The target is an antibiotic biosynthesis monooxygenase from Gammaproteobacteria.

Target sequence: MIKVIIERFVAESLESTYLNYMQETMQELSKFPGYVKGYSLQDKHDSRHFIVISNWKAECHWDKWLHSNERRAVIDRIQPLLDGPEKHTILEIPNQ

Starting nanobody, numbered sequentially rather than by an antibody scheme: EVQLVESGGGLVQAGGSLRLSCVASGIKLNGDIMAWYRQPPGNERDWVATIFDDRTVYADSVKGRFTVSRDNAKNTLYLQMNSLEPEDTATYYCWDVKGVIWGQGTLVTVSS

Folding the sequences together gives this model.
Amino acid sequence: MIKVIIERFVAESLESTYLNYMQETMQELSKFPGYVKGYSLQDKHDSRHFIVISNWKAECHWDKWLHSNERRAVIDRIQPLLDGPEKHTILEIPNQ
Amino acid sequence: EVQLVESGGGLVQAGGSLRLSCVASGIKLNGDIMAWYRQPPGNERDWVATIFDDRTVYADSVKGRFTVSRDNAKNTLYLQMNSLEPEDTATYYCWDVKGVIWGQGTLVTVSS
Repeated sequence: MIKVIIERFVAESLESTYLNYMQETMQELSKFPGYVKGYSLQDKHDSRHFIVISNWKAECHWDKWLHSNERRAVIDRIQPLLDGPEKHTILEIPNQ
Repeated sequence: EVQLVESGGGLVQAGGSLRLSCVASGIKLNGDIMAWYRQPPGNERDWVATIFDDRTVYADSVKGRFTVSRDNAKNTLYLQMNSLEPEDTATYYCWDVKGVIWGQGTLVTVSS
């Protein structure tokens, strides 16, 4: 089980457009093999700062999603709205 | 019916400049969020720049060298590329964020 955190900063005044296309993105994400659950969240104190949290059965499923045609079709609408590159953080529960 | 046609690509030496054009038909570019992408040979398509209203955003790899603009009367998007490097070699595409249609692109080859 892994957790992936994506941080995005949306260009000023494009927040509503981002939210509209994120609905499609979450729909495609939710259908992808190995996806468990996730949330698309907005920073309460910075309306341009968005976070996607997703849980995956294993990193190989996240990697397949990351390079999939399904993701590319939805991310091509998201990337142009951003005020810089998105940041990925891949997390797991630490072993003892 | 929507069509985006890129042009202006070619062979240029490192340090050179090119200006790409993208003529749109079937849509109006005015008020749309438009982007340039590029696909290096054998690699995935990379975002280059976005233009919307009076704002522009650039990928770090092209900041200071590339400038995007548009002419709403001609329904045309432009990409001015200066200080070209061999790593800029790619097929360049314009894209309307609302649309899902990609054109054939225009090839830019930068030789050392």

Every structure and effect described here comes from comparing computed models, not from measurement.

In the binder's CDR1, Ile33 rests against the target's Leu14 and Leu81. Is p.Ile33Val predicted to help or harm binding? Neither, really, so the starting design remains the parent. Valine keeps Leu81 but no longer reaches Leu14, which suggests that this second contact is dispensable.

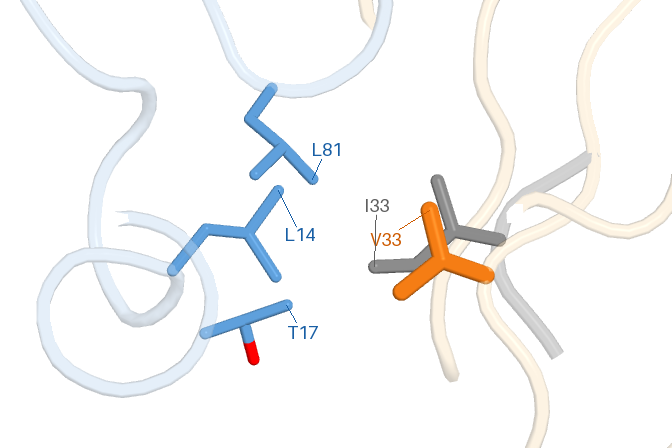
The p.Ile33Val site, with the old side chain in gray, the new one in orange and the target's Leu14, Thr17 and Leu81 in blue. In every panel, a dashed line is a polar contact in that particular model; a bond that most other predictions lack is treated as absent in the text.

Gly99, in the binder's CDR3, only grazes the target's Arg77. Does predicted binding drop with p.Gly99Asp? No, it holds steady, and the parent is unchanged. Aspartate could in principle pair with arginine, but here it makes no lasting contact with the target.

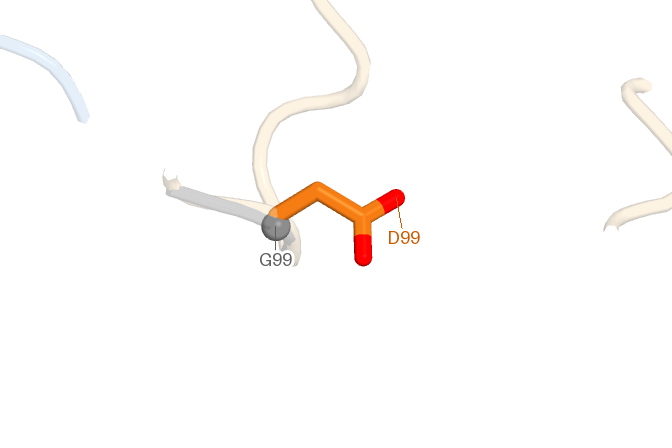
The p.Gly99Asp site, with no target residue near enough to draw.

The binder's Val57, in CDR2, brushes the target's Leu82, Asp83 and Gly84. What happens to modelled affinity when p.Val57Leu is introduced? It rises, and this variant becomes the parent. Leucine packs against the target's Ala11, so its extra reach probably turns a loose approach into a useful hydrophobic contact.

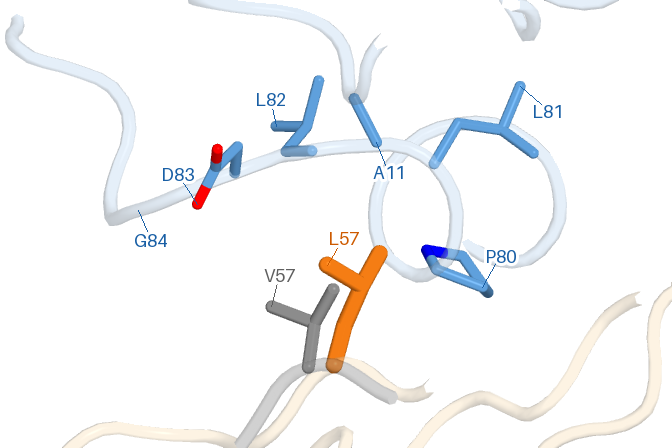
The p.Val57Leu site, with the target's Ala11 and Pro80 through Gly84.

Lys98, in the binder's CDR3, hydrogen-bonds through its backbone to the target's Arg77. How does p.Lys98Asp change predicted affinity? It lowers it, so lysine stays. Aspartate bonds to the target's Tyr21, but the link to Arg77 disappears. Since either residue has the backbone to make that link, the loop may have shifted unfavorably.

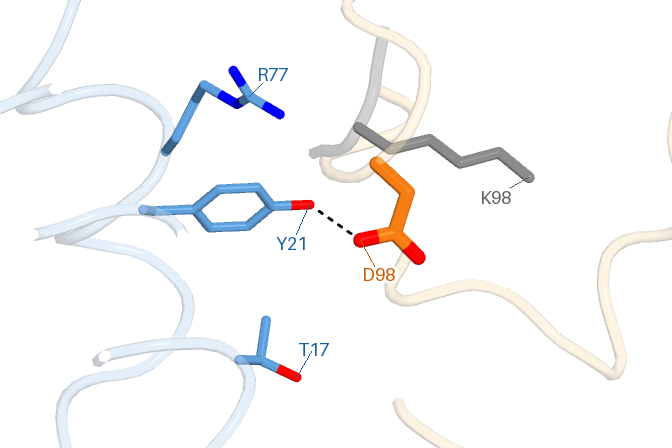
The p.Lys98Asp site, with the target's Thr17, Tyr21 and Arg77.

The binder's Phe52, in CDR2, lies against the target's Leu14. Should p.Phe52Tyr help or harm binding in the model? It helps, and joins Leu57 in the parent. Tyrosine keeps Leu14, adds packing on the target's Ala11 and hydrogen-bonds to the backbone of its Glu12. The binder's Arg55 meanwhile trades a bond to that backbone for a salt bridge with Glu12. The added hydroxyl likely anchors the ring to this target loop.

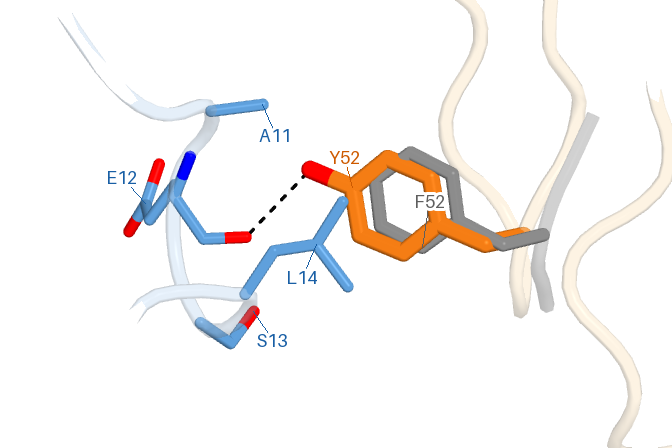
The p.Phe52Tyr site, with the target's Ala11, Glu12, Ser13 and Leu14.

The parent's Leu57 contacts the target's Ala11. Judge the p.Leu57Ser variant: does computed binding drop? Yes, sharply, and leucine is retained. Serine only skims the target's Leu82. The binder also loses the salt bridge from Arg55 to the target's Glu12 and a backbone bond from Gly99 to its Arg77. A small polar side chain apparently cannot supply the packing that steadies this region.

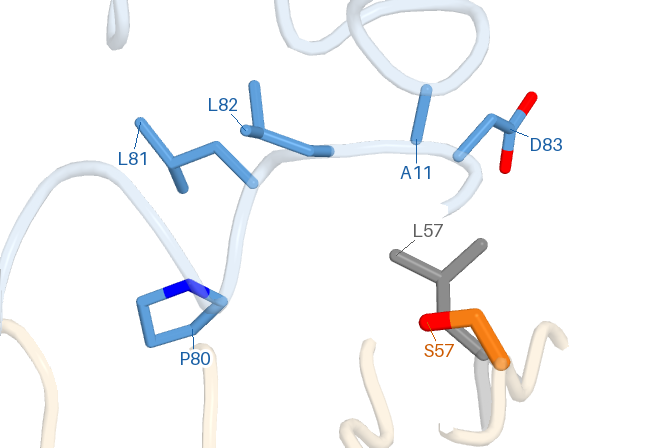
The p.Leu57Ser site, with the target's Ala11 and Pro80 through Asp83.

Trp95, in the binder's CDR3, packs against the target's helical residues Asp76 and Arg77. What happens to predicted affinity with p.Trp95Asp? It falls steeply, so tryptophan stays. Aspartate forms a salt bridge with Arg77, but the ring's packing is gone, and the binder's Val97 loses touch with the target's Tyr21. One charge pair seems a poor exchange for a broad aromatic surface.

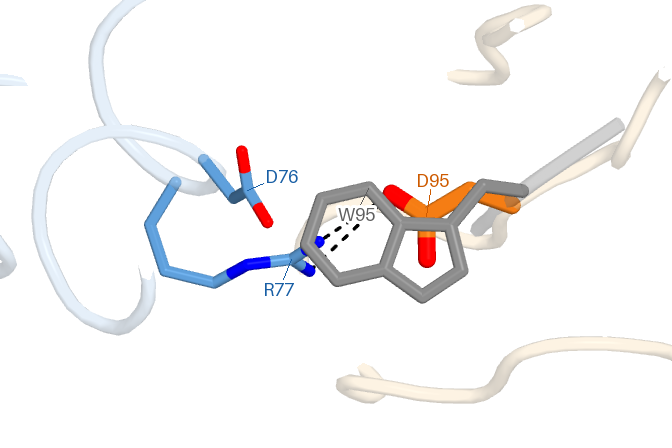
The p.Trp95Asp site, with the target's Asp76 and Arg77.

In the current parent, Ile33 touches the target's Thr17 as well as Leu14 and Leu81. How does p.Ile33Val change expected affinity in this setting? It leaves it about the same, and isoleucine is kept. Valine contacts only Leu81, which suggests that the other two contacts add little.

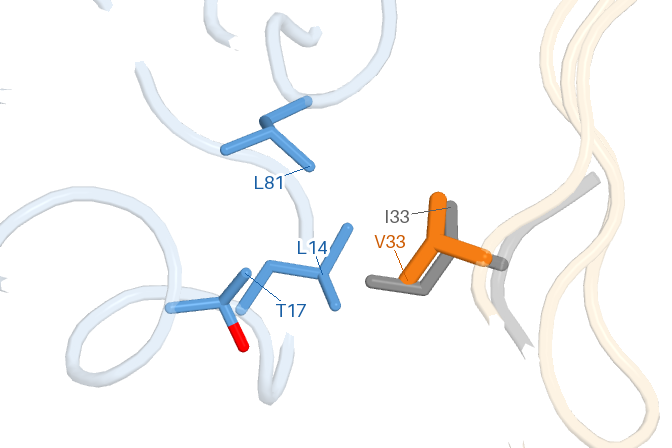
The p.Ile33Val site in the updated parent, with the target's Leu14, Thr17 and Leu81.

With the binder's Ile33 still against those three target residues, is p.Ile33Glu predicted to help or harm binding? It harms it greatly, and the parent stands. The model finds no reliable binding arrangement, so new contacts cannot be assigned. A plausible cause is the cost of burying a charge beside two leucines.

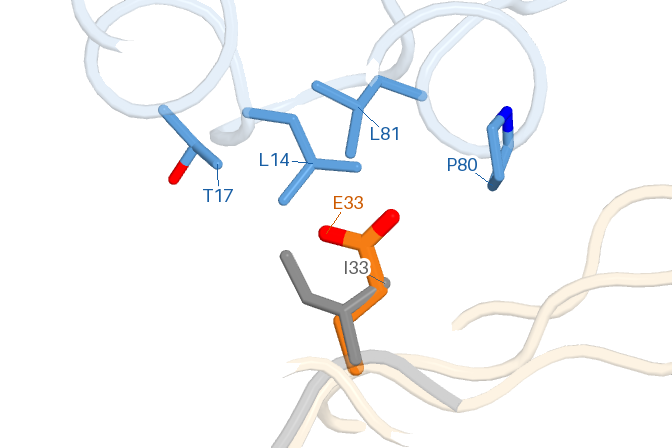
The p.Ile33Glu variant overlaid on the parent's pose, with the target's Leu14, Thr17, Pro80 and Leu81.

Starting again from the binder's Ile33 on the target's Leu14, Thr17 and Leu81, does modelled binding drop with p.Ile33Met? Yes, by a wide margin, so isoleucine remains. Methionine keeps both leucines but misses Thr17, and the binder's Val97 parts from the target's Tyr21. Valine gives up Thr17 without penalty, so the local contacts do not explain the loss. Perhaps the longer, unbranched chain disturbs the neighboring CDR3.

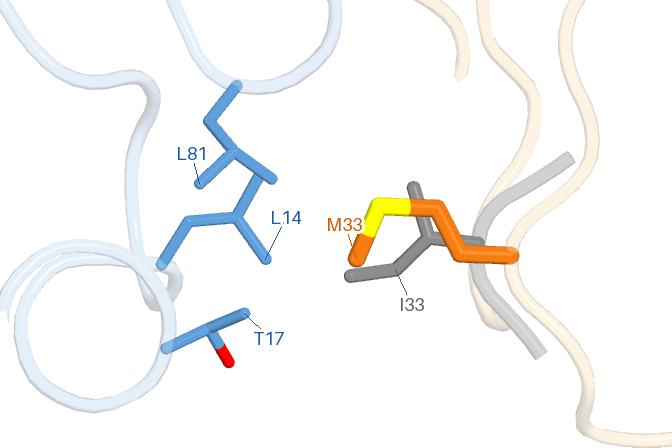
The p.Ile33Met site, with the target's Leu14, Thr17 and Leu81.

The binder's Val100, in CDR3, makes only glancing contact with the target's Arg77. What happens to computed affinity when p.Val100Arg is introduced? It rises, and the replacement enters the parent alongside Tyr52 and Leu57. Arginine forms a salt bridge with the target's Glu24 and packs along Arg77. The binder's Trp95 gains a hydrogen bond to the target's Asp76 backbone, while its Gly99 loses the backbone bond to Arg77. The gains probably outweigh both that loss and the closeness of two positive charges.

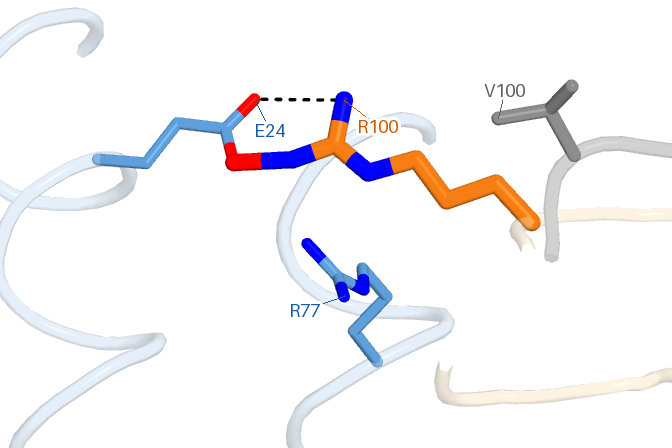
The p.Val100Arg site, with the target's Glu24 and Arg77.

The parent's Tyr52 packs against the target's Ala11 and Leu14 and bonds to its Glu12 backbone. How does p.Tyr52Glu change predicted affinity? It lowers it, and tyrosine is kept. Glutamate scarcely reaches Leu14. The binder's Arg55 gives up its salt bridge with Glu12 for hydrogen bonds to that residue's backbone and the target's Ser13. These apparently cannot make up for the missing ring and hydroxyl.

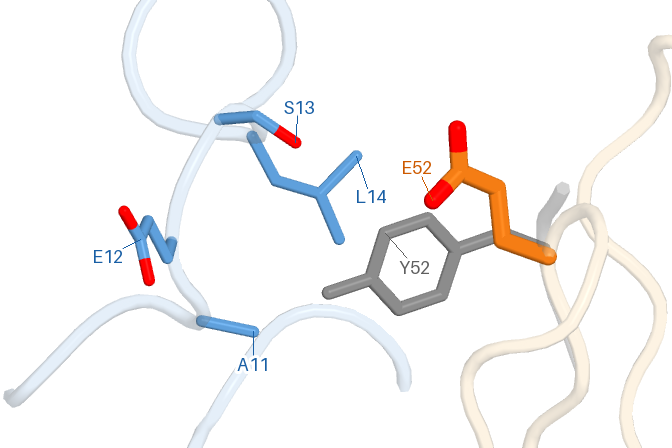
The p.Tyr52Glu site, with the target's Ala11, Glu12, Ser13 and Leu14.

The binder's Trp95 now both packs on the target's Asp76 and bonds to its backbone. Should p.Trp95Glu help or harm modelled binding? It harms it severely, so the parent is unchanged. Glutamate just brushes the target's Asp76 and Pro80. The binder's Tyr52 also loses the target's Ala11, and its Val97 loses Tyr21. Both acids cost contacts elsewhere, suggesting that tryptophan helps seat the whole binder.

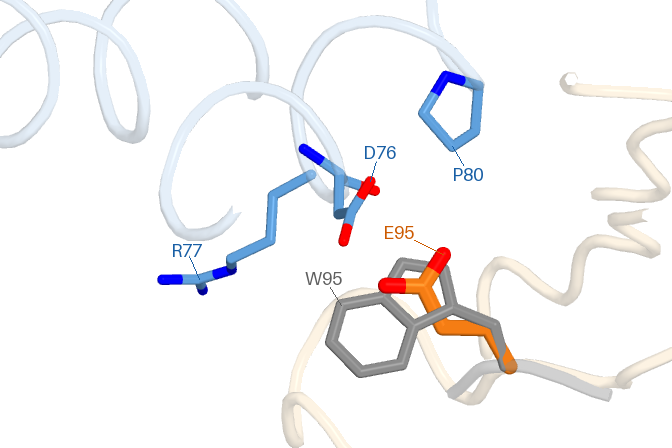
The p.Trp95Glu site, with the target's Asp76, Arg77 and Pro80.

In this parent, Ile33 packs only on the target's Leu81. Judge the p.Ile33Leu variant: does predicted binding drop? No, it holds steady, and isoleucine stays. Leucine makes the same contact, so a branched hydrophobic side chain that reaches Leu81 seems to be enough.

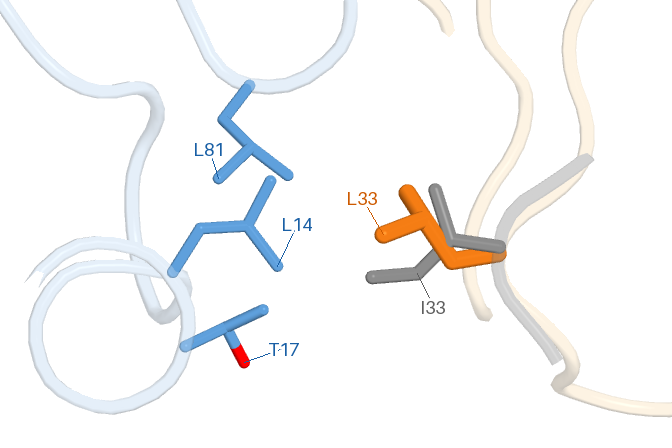
The p.Ile33Leu site, with the target's Leu14, Thr17 and Leu81.

The binder's Leu57 still sits against the target's Ala11. What happens to expected affinity with p.Leu57Phe? It falls sharply, and leucine remains. Phenylalanine also packs on Ala11, but the binder's Tyr52 loses both Ala11 and its bond to the target's Glu12 backbone. The binder's Arg55 slips from its salt bridge to a bond with that backbone. The bulkier ring probably crowds out its neighbors.

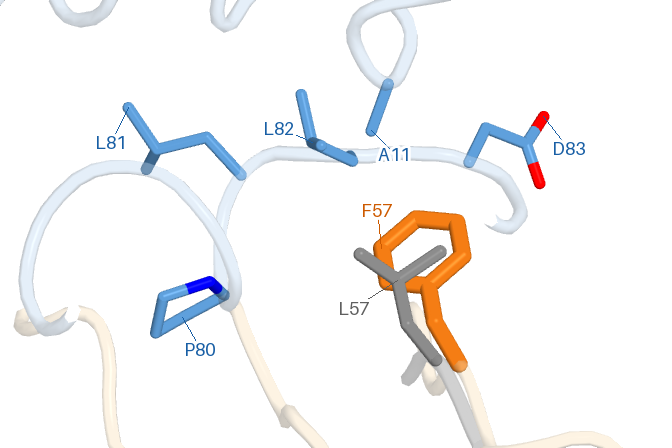
The p.Leu57Phe site, with the target's Ala11 and Pro80 through Asp83.

The binder's Tyr52 engages the target's Ala11, Leu14 and Glu12 backbone. How does p.Tyr52Leu change computed affinity? It lowers it, so tyrosine stays. Leucine hardly meets Leu14, and the binder's Arg55 again exchanges its salt bridge for a bond to the Glu12 backbone. Hydrophobicity alone seems insufficient without tyrosine's reach and hydroxyl.

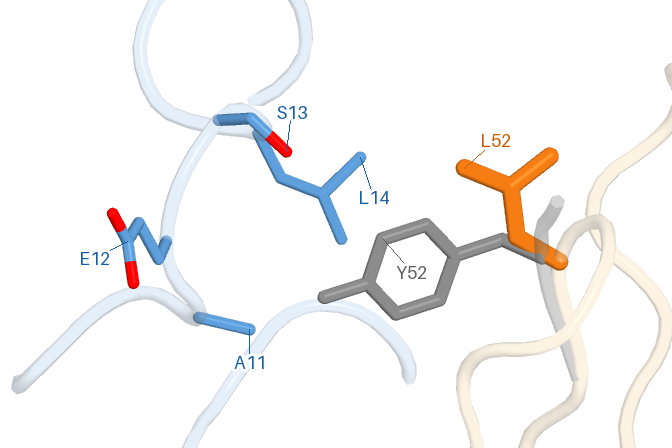
The p.Tyr52Leu site, with the target's Ala11, Glu12, Ser13 and Leu14.

The best design overall carries p.Phe52Tyr, p.Val57Leu and p.Val100Arg. It is predicted to bind far better than the starting nanobody, and its interface is modelled with confidence.

Final sequence: EVQLVESGGGLVQAGGSLRLSCVASGIKLNGDIMAWYRQPPGNERDWVATIYDDRTLYADSVKGRFTVSRDNAKNTLYLQMNSLEPEDTATYYCWDVKGRIWGQGTLVTVSS

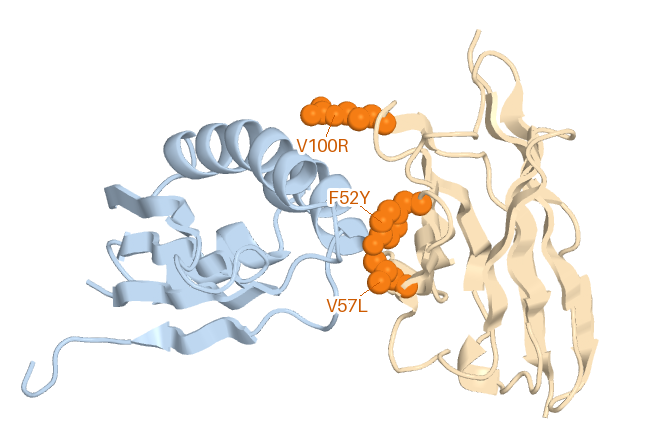
The whole final complex, with the target in pale blue, the binder in pale orange and the side chains of Tyr52, Leu57 and Arg100 as orange spheres.

The predictions favor a binder that covers the target's helical stretch from Arg72 to Leu81 while gripping the loop from Ala11 to Leu14. On the helical side, the binder's Trp95 supplies a large aromatic surface at Asp76, and Val97 and Lys98 bond through their backbones to Arg77. A long, positive side chain at binder position 100 reaches the target's Glu24. The binder's Ala35, Tyr37, Trp47 and Thr50 surround the target's Pro80, its Glu44 and Arg45 engage Arg72, and its Trp102 rests on Asp76, though these positions are untested.

At the target's loop, the models prefer an aromatic ring with a hydroxyl at binder position 52 and a leucine-sized hydrophobic group at 57, with Arg55 free to pair with the target's Glu12. Binder position 33 accepts isoleucine, valine or leucine against the target's Leu81. They disfavor acidic replacements at binder positions 33, 52, 95 and 98, methionine at 33, leucine at 52, and either a small polar side chain or a bulky ring at 57.